Scientist: The target is a paired amphipathic helix (PAH) domain of human Sin3a, and the binder is a nanobody.

The target sequence is: QRLKVEDALSYLDQVKLQFGSQPQVYNDFLDIMKEFKSQSIDTPGVISRVSQLFKGHPDLIMGFNTFLPPG

The starting binder is: QVQLVETGGGLVQPGGSLRLSCTASGFLIKYNIMRWVRQAPGKGLEWLSGIMVEIDIITYADSVKGRFTISRDNAKNTLYLQMNSLQPDDTAVYFCAALVYSGGGGGGGGGAETYWGQGTQVTVSS

Predicted complex (target, then binder):
Amino acid sequence: QRLKVEDALSYLDQVKLQFGSQPQVYNDFLDIMKEFKSQSIDTPGVISRVSQLFKGHPDLIMGFNTFLPPG
Amino acid sequence: QVQLVETGGGLVQPGGSLRLSCTASGFLIKYNIMRWVRQAPGKGLEWLSGIMVEIDIITYADSVKGRFTISRDNAKNTLYLQMNSLQPDDTAVYFCAALVYSGGGGGGGGGAETYWGQGTQVTVSS
């Protein structure tokens, strides 16, 4: 049985599970997302921050696209 | 001692409405993803809706979009599902669920566990 990450909330749960022993990583991701939603950082900035935070986890970096506007 | 308790189920006629409640204890729903899921007789679990207020996300499965509305009252630590235009196919046990970091989990590598309520029965009889 193959499940797609089609729900942005499922991606957040994926991050939480991946870093189950490191809840600070999940909390830092939420902070980045709040900054992005409040327009405190732009799209190139959020991509850079997420890529660094999830260094070594390319599937999570790629999955982050569900939060980005087109372009 | 994370606990989720659903209420508000019952018997309704087709076209009717119900509002389900899910009261959480042991964690704050404000800071966590909350979900509604149902299980119809003889079927598997079906995801319905989710909410994460911190990043302004609410989602719905296509099967309930436009008929069901998820909401919450953070002061009461309570999640809601308003269900309108109910049909016999909506008959199911409805659960709320959350993946929560368990602060008292000890030395385990994974500190997050999924918690489910006991469920509340919704029956739509024609």
């Amino acid at each position: 049985q193959r499940l797609k990450v089609e729900d942005a909330l499922s991606y957040l749960d994926q991050v939480k599970l991946q870093f189950g022993s490191q809840p600070q990583v999940y909390n830092d991701f939420l902070d980045i997302m709040k900054e992005f939603k409040s327009q405190s950082i732009d799209t190139p900035g959020v991509i850079s921050r997420v890529s660094q935070l999830f260094k070594g986890h390319p599937d999570l970096i790629m999955g982050f696209n569900t939060f980005l506007p087109p372009g | 001692q994370v606990q989720l308790v659903e209420t508000g189920g019952g018997l309704v006629q087709p076209g009717g409405s119900l509002r389900l409640s899910c009261t959480a204890s042991g964690f704050l729903i404000k800071y966590n993803i909350m979900r509604w899921v149902r299980q119809a007789p003889g079927k598997g679990l079906e995801w319905l809706s989710g909410i994460m207020v911190e990043i302004d996300i609410i989602t719905y499965a296509d099967s309930v979009k436009g008929r069901f509305t998820i909401s919450r009252d953070n002061a009461k630590n309570t999640l809601y599902l308003q269900m309108n235009s109910l049909q016999p196919d909506d008959t199911a046990v409805y659960f709320c669920a959350a993946l929560v970091y368990s602060g008292g989990g000890g030395g385990g590598g994974g500190g997050a566990e999924t918690y489910w309520g006991q469920g509340t029965q919704v029956t739509v009889s024609s």

What site does it cover?

Colleague: A mostly helical surface, where the target's hydrophobic Leu9, Leu12, Leu30 and Met33 lie alongside its charged Asp13, Lys16 and Lys34. Numbering runs sequentially along each chain, without an antibody scheme. All structures and binding outcomes here are computed predictions, not measurements.

Scientist: Each design is compared with the incumbent, the best binder so far. How would you classify isoleucine 33 to phenylalanine, threonine 59 to histidine and leucine 99 to aspartate?

Colleague: Strongly affinity-reducing in the prediction, with no reliable pose. These positions span all three binding loops. Originally, binder Ile33 and Thr59 touch target Leu9, while binder Leu99 rests against target Asp13, Lys16 and Leu17. An aspartate there may repel Asp13, but the substitutions' effects cannot be separated.

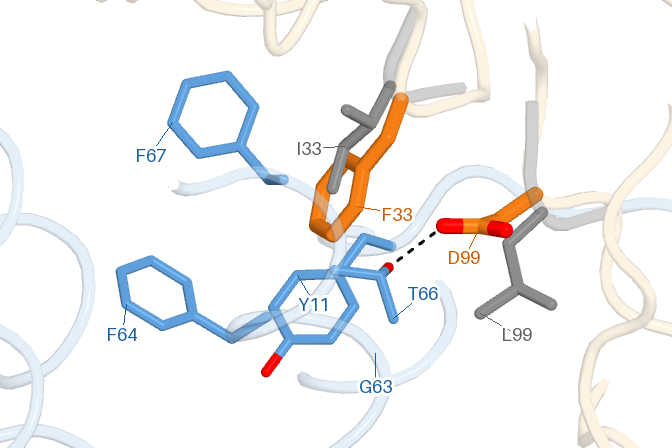
Isoleucine 33 to phenylalanine and leucine 99 to aspartate, with the old binder overlaid on the new pose, old side chains gray, new ones orange, and target residues including Tyr11, Phe64 and Phe67 blue. Dashes in these pictures mark polar contacts in a single prediction; some don't hold up in repeat predictions, and the text doesn't count them.

Scientist: True or false: isoleucine 57 to phenylalanine would impair recognition.

Colleague: False; predicted recognition stays steady. In CDR2, the ring keeps target Phe67 and trades Leu9 for Ala8, Leu12 and Met33. The pose shifts and the salt bridge from binder Glu54 to target Lys34 disappears, so gains may offset losses.

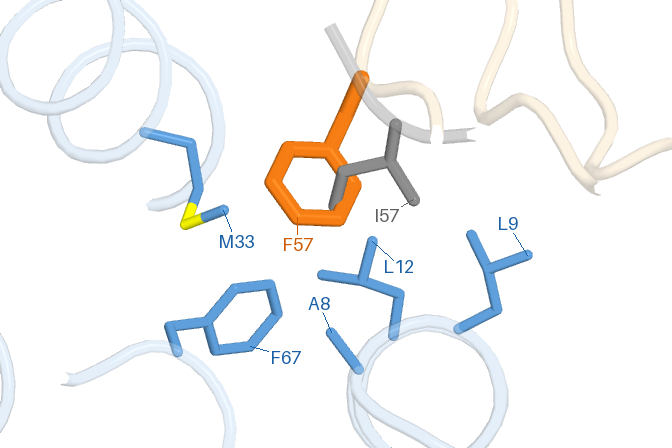
Isoleucine 57 to phenylalanine, with target Ala8, Leu9, Leu12, Met33 and Phe67.

Scientist: Is binding preserved with asparagine 32 to histidine, isoleucine 57 to leucine and glutamate 113 to methionine?

Colleague: Yes, essentially preserved, as modelled. In CDR1, His32 only grazes target Lys16, to which asparagine makes a hydrogen bond. Binder Leu57 keeps target Phe67 but loses Leu9 as the pose shifts. Position 113 in CDR3 has no lasting contact either way.

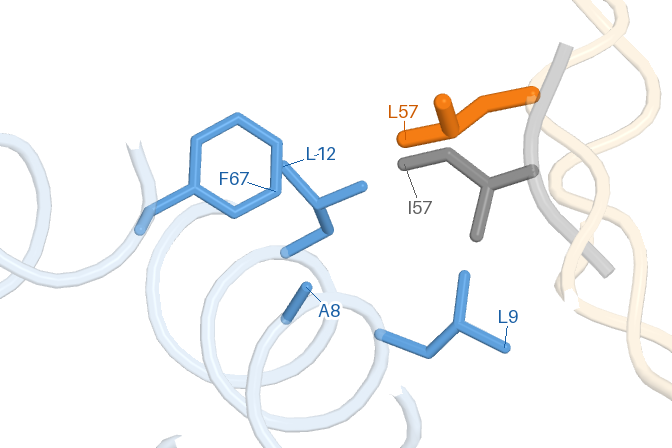
Isoleucine 57 to leucine, with target Ala8, Leu9, Leu12 and Phe67.

Scientist: What happens with methionine 52 to phenylalanine and tyrosine 101 to glycine?

Colleague: Predicted binding stays level. In CDR3, Tyr101 hydrogen-bonds to the target backbone at Lys16 and Phe19 and lies against Gly20, Pro23 and Tyr26; glycine merely brushes Lys16. In CDR2, Phe52 keeps target Leu30 and adds Leu12, while framework Leu45 and Trp47 reach the target's N-terminal end. Those gains may compensate.

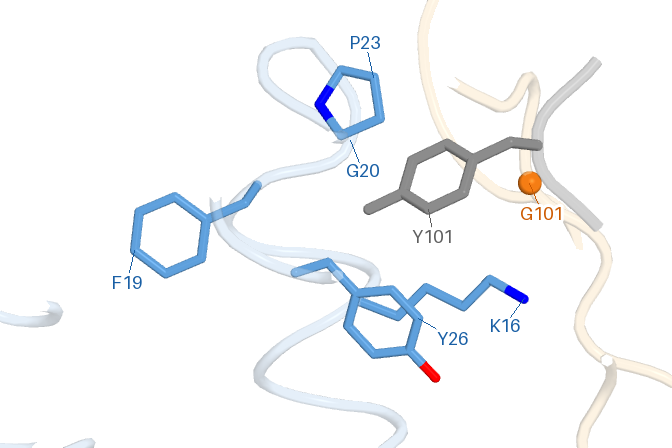
Tyrosine 101 to glycine, with target Lys16, Phe19, Pro23 and Tyr26.

Scientist: How would you classify asparagine 32 to tyrosine, isoleucine 55 to glutamine and tyrosine 101 to asparagine?

Colleague: Neutral by prediction, but in a different pose. Binder position 32 moves from target Lys16 to Leu9 and Ser10. Position 55 in CDR2 exchanges target Leu12 and Met33 for a backbone hydrogen bond to Lys37, and binder Asn101 meets target Leu9 and Gln14. Similar outcomes can conceal different interfaces.

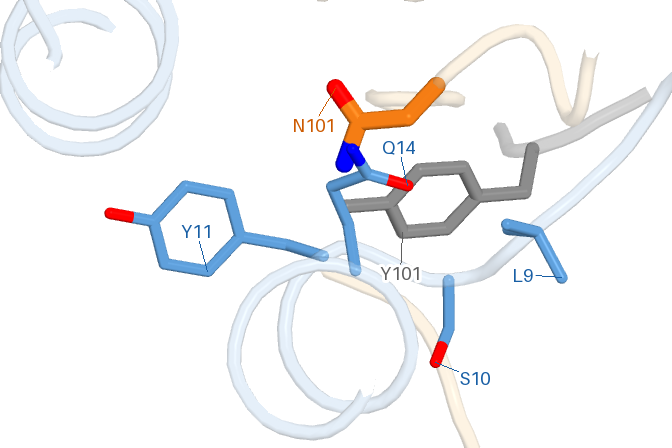
Tyrosine 101 to asparagine, with the old binder overlaid on the new pose and target Leu9, Ser10 and Gln14.

Scientist: True or false: glycine 109 to glutamine would impair recognition.

Colleague: False; recognition is expected to hold steady. Neither residue at this CDR3 position engages the target consistently. Binder Ile55 and Ile57 pick up contacts, without evident benefit.

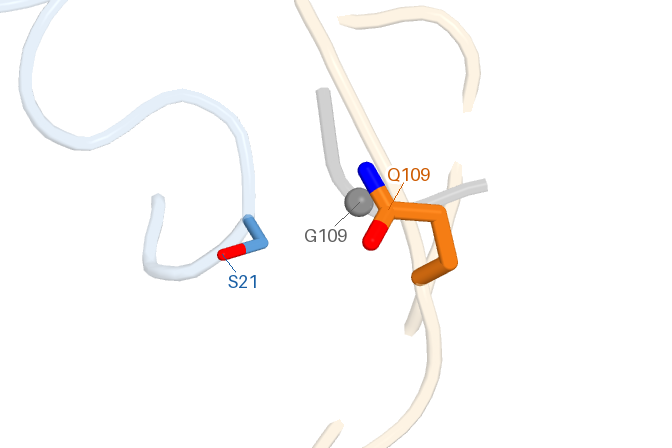
Glycine 109 to glutamine, with target Ser21.

Scientist: Is binding preserved with isoleucine 33 to tyrosine, threonine 59 to histidine and valine 100 to aspartate?

Colleague: No, predicted binding is greatly reduced, and no dependable pose emerges. A ring may crowd the place where binder Ile33 meets target Leu9 and Leu12. Histidine could disturb position 59's contact with that same Leu9, while Val100 in CDR3 only skims target Lys16 to begin with. No single substitution can be blamed.

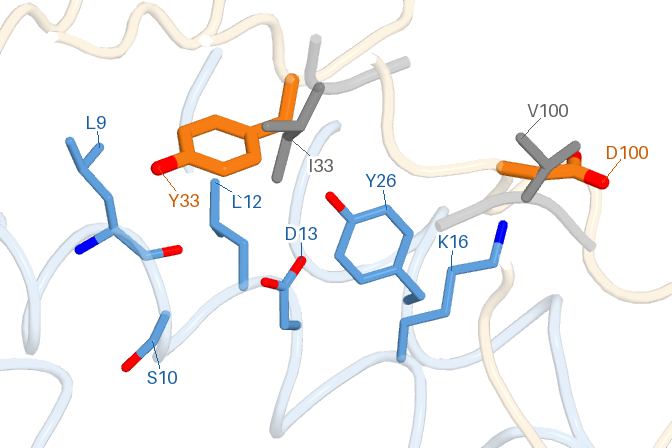
Isoleucine 33 to tyrosine and valine 100 to aspartate, with target Leu9, Leu12, Asp13 and Lys16.

Scientist: What happens with tyrosine 101 to histidine?

Colleague: Binding is predicted to deteriorate, and the pose becomes uncertain. The smaller ring may not reproduce tyrosine's packing and hydrogen bonds to the target backbone. Glycine and asparagine are tolerated here, but both come with other substitutions and new contacts that may cover the loss. The starting design remains the incumbent.

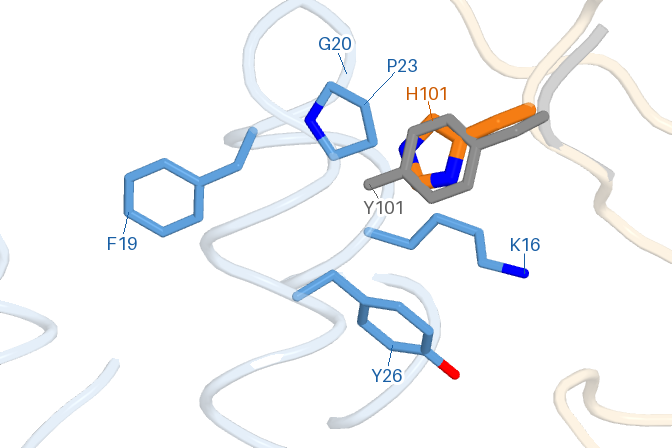
Tyrosine 101 to histidine, with target Lys16, Phe19, Pro23 and Tyr26.

Scientist: How would you classify lysine 30 to arginine, glutamate 54 to tyrosine and isoleucine 55 to leucine?

Colleague: Affinity-enhancing by prediction, so all three enter the incumbent. In CDR2, Tyr54 gives up the salt bridge to target Lys34, instead lying against Leu30 and Lys34, hydrogen-bonding to Asp31 and making a backbone hydrogen bond with Lys34. Binder Leu55 keeps target Leu12 and Met33 and adds Lys34 and Lys37. Lysines offer long hydrocarbon stems as well as charge, which may suit these residues. Position 30 in CDR1 makes no stable contact before or after.

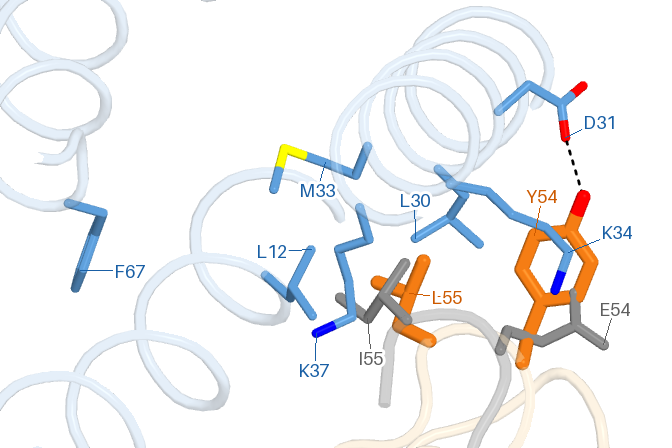
Glutamate 54 to tyrosine and isoleucine 55 to leucine, with target Leu30, Asp31, Met33, Lys34 and Lys37.

Scientist: True or false: tyrosine 54 to glutamate with isoleucine 57 to leucine would impair recognition.

Colleague: True, predicted recognition is impaired. The salt bridge to target Lys34 returns at the cost of the ring's packing and hydrogen bonds. Binder Leu57 keeps target Leu9 and adds Val5. Since that leucine also appears in a neutral design, losing tyrosine is the likelier cause.

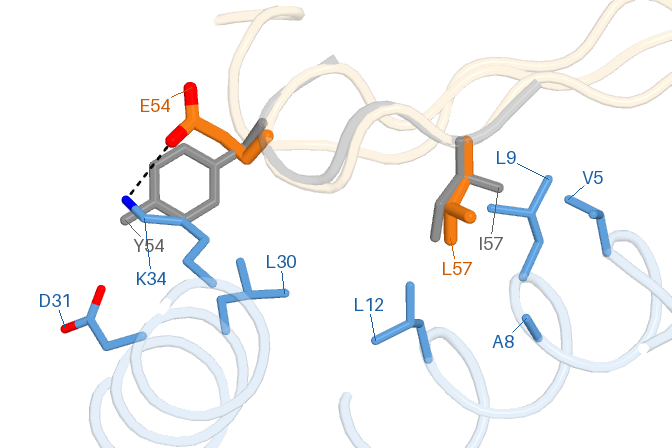
Tyrosine 54 to glutamate and isoleucine 57 to leucine, with target Val5, Leu9, Leu30, Asp31 and Lys34.

Scientist: Is binding preserved with isoleucine 33 to threonine?

Colleague: Preserved and improved, as modelled, and this becomes the incumbent. Isoleucine touches target Leu9 and Leu12; threonine touches Leu12 and Asp13 and hydrogen-bonds to the latter. Binder Met52 also gains target Leu12. With both a methyl and a hydroxyl, threonine seems suited to this border between hydrophobic and charged surface.

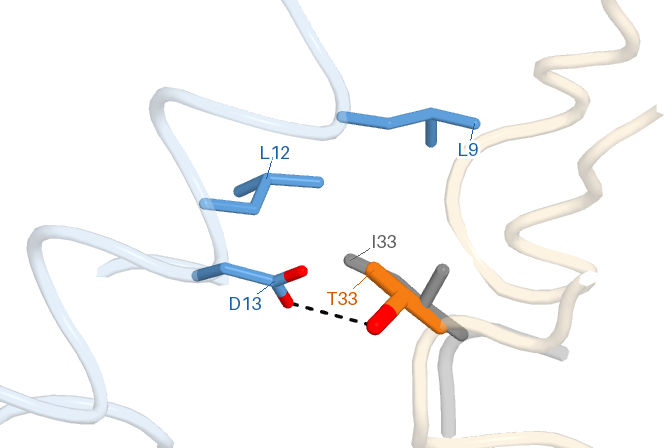
Isoleucine 33 to threonine, with target Leu9, Leu12 and Asp13.

Scientist: What happens with methionine 52 to leucine and leucine 99 to phenylalanine?

Colleague: Predicted binding improves slightly, and both are carried forward. Binder Leu52 keeps target Leu12 but loses Leu30. Binder Phe99 retains leucine's contacts with target Asp13, Lys16 and Leu17, and binder Tyr31 gains a backbone hydrogen bond to target Tyr26. The broader ring may cover the helix better, though neither substitution is seen alone.

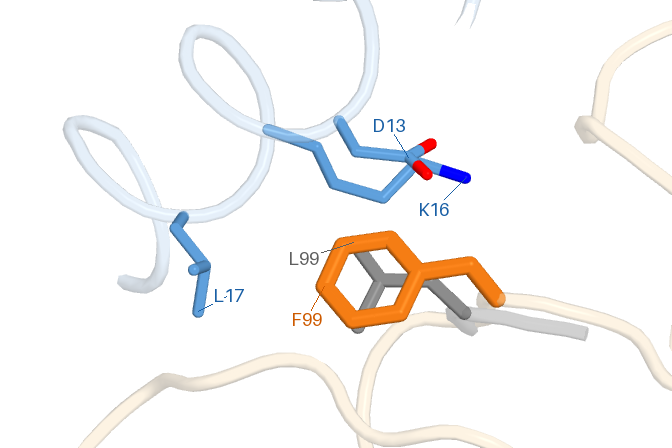
Leucine 99 to phenylalanine, with target Asp13, Lys16 and Leu17.

Scientist: How would you classify threonine 33 to lysine with phenylalanine 99 to aspartate?

Colleague: Sharply affinity-reducing in the prediction, without a trustworthy pose. The charges might look complementary to target Asp13 and Lys16, but they replace threonine's compact hydrogen-bonding group and phenylalanine's packing surface. Stripping water from charged groups may cost more than pairing them returns.

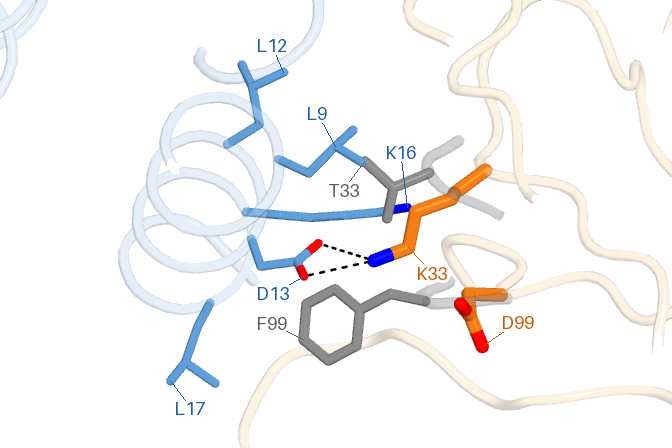
Threonine 33 to lysine and phenylalanine 99 to aspartate, with target Leu9, Asp13, Lys16 and Leu17.

Scientist: True or false: threonine 33 to isoleucine, leucine 52 to glutamine and phenylalanine 99 to leucine would impair recognition.

Colleague: True, recognition is expected to suffer. Binder Ile33 loses the hydrogen bond to target Asp13, while binder Leu99 keeps the same partners. Binder Gln52 still touches target Leu12 and adds a hydrogen bond to Tyr26. Undoing the earlier substitutions at 33 and 99 plausibly outweighs the new bonds here and elsewhere.

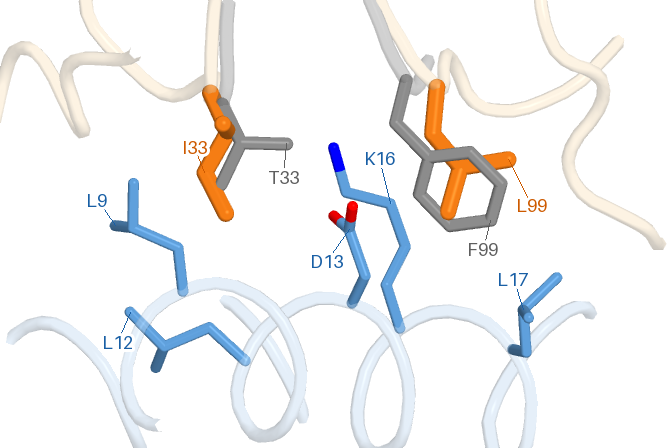
Threonine 33 to isoleucine and phenylalanine 99 to leucine, with target Leu9, Leu12, Asp13 and Lys16.

Scientist: Is binding preserved with leucine 55 to glutamate and phenylalanine 99 to histidine?

Colleague: No, computed binding falls steeply, and the binder has no convincing placement. Its Leu55 normally nestles against target Met33, Lys34 and Lys37, and its Phe99 covers target Lys16 and Leu17. Making both more polar probably weakens two packing patches at once, despite the lysines available to glutamate.

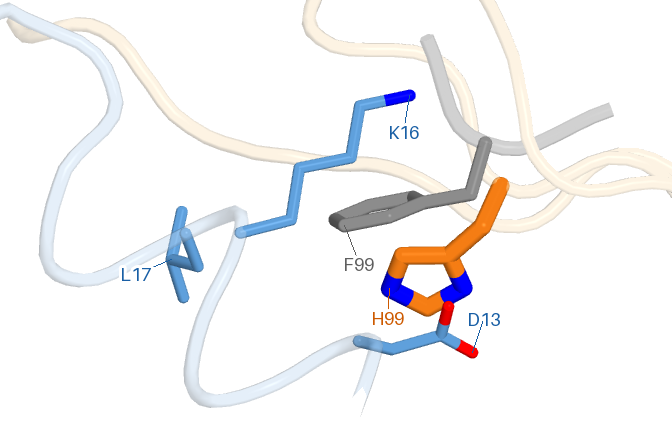
Phenylalanine 99 to histidine, with target Asp13, Lys16 and Leu17.

Scientist: What happens with glycine 111 to asparagine?

Colleague: Predicted binding stays level, so the incumbent stands. This CDR3 position loses a faint touch on target Gly20. Binder Tyr101 lets go of target Phe19 and Tyr26, while binder Arg35 and Trp47 gain target Glu6, perhaps an even exchange.

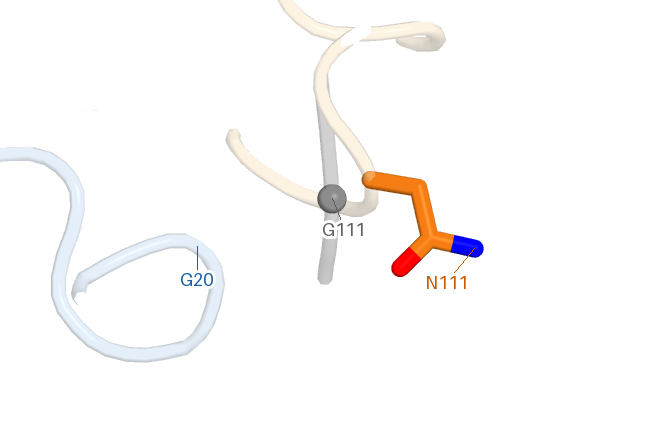
Glycine 111 to asparagine, with target Gly20.

Scientist: How would you classify tyrosine 31 to phenylalanine?

Colleague: Neutral, as modelled, and it is not kept. The hydrogen bond from this CDR1 position to target Tyr26 is a backbone one and survives, suggesting that the binder's hydroxyl contributes little.

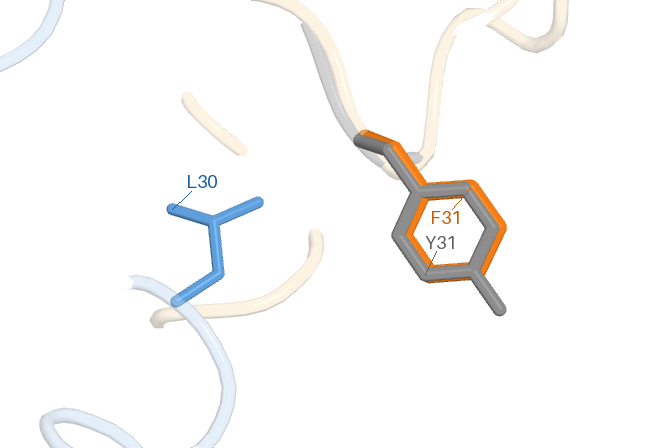
Tyrosine 31 to phenylalanine, with target Leu30.

Scientist: True or false: asparagine 32 to glutamate, threonine 33 to asparagine and phenylalanine 99 to glutamine would impair recognition.

Colleague: True, predicted recognition is severely impaired, leaving no credible pose. In the incumbent, Asn32 and Thr33 hydrogen-bond to target Lys16 and Asp13, respectively. The replacements can form hydrogen bonds too, but their geometry differs, and threonine's methyl and phenylalanine's ring are gone. Any of these changes could contribute.

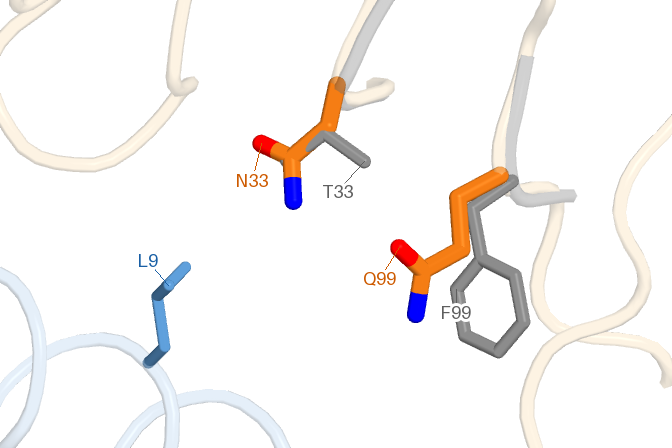
Threonine 33 to asparagine and phenylalanine 99 to glutamine, with the old binder overlaid on the new pose and target Leu9.

Scientist: Which design is best overall?

Colleague: The incumbent carrying Arg30, Thr33, Leu52, Tyr54, Leu55 and Phe99. Its predicted binding is far better than the starting design's, with moderate confidence in the modelled interface.

Its sequence is: QVQLVETGGGLVQPGGSLRLSCTASGFLIRYNTMRWVRQAPGKGLEWLSGILVYLDIITYADSVKGRFTISRDNAKNTLYLQMNSLQPDDTAVYFCAAFVYSGGGGGGGGGAETYWGQGTQVTVSS

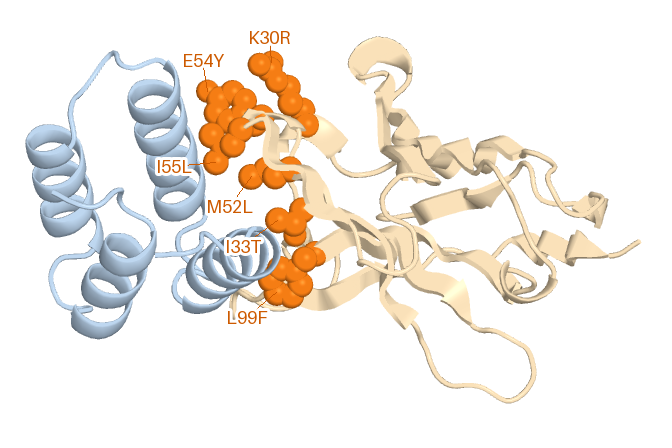
The final complex, with the target pale blue, the binder pale orange and side chains that differ from the start as orange spheres.

Scientist: What does this target want from a binder?

Colleague: The predictions favor hydrophobic packing edged with well-placed hydrogen bonds. The clearest case is threonine at binder position 33, bonding to target Asp13. In CDR2, they favor tyrosine over glutamate at 54, against target Leu30, Asp31 and Lys34, together with leucine at 55 beside target Met33 and Lys37. At binder position 99 they favor phenylalanine or leucine across target Asp13, Lys16 and Leu17.

Around these, binder Asn32 bonds to target Lys16, binder Arg35 pairs with target Asp13, and hydrophobic residues at binder positions 52 and 57 cover target Leu12 and Leu9. Binder Tyr101 is worth keeping unless other contacts replace it, whereas the substitutions at 31, 109 and 111 make little difference.

The predictions argue against polar or charged residues at 99, glutamate at 55, and bulky residues at 33, although that evidence comes from combined substitutions. They also suggest that an opposite charge is not always the best partner for this target's lysines, which seem well served by a ring or hydrophobic side chain lying along them.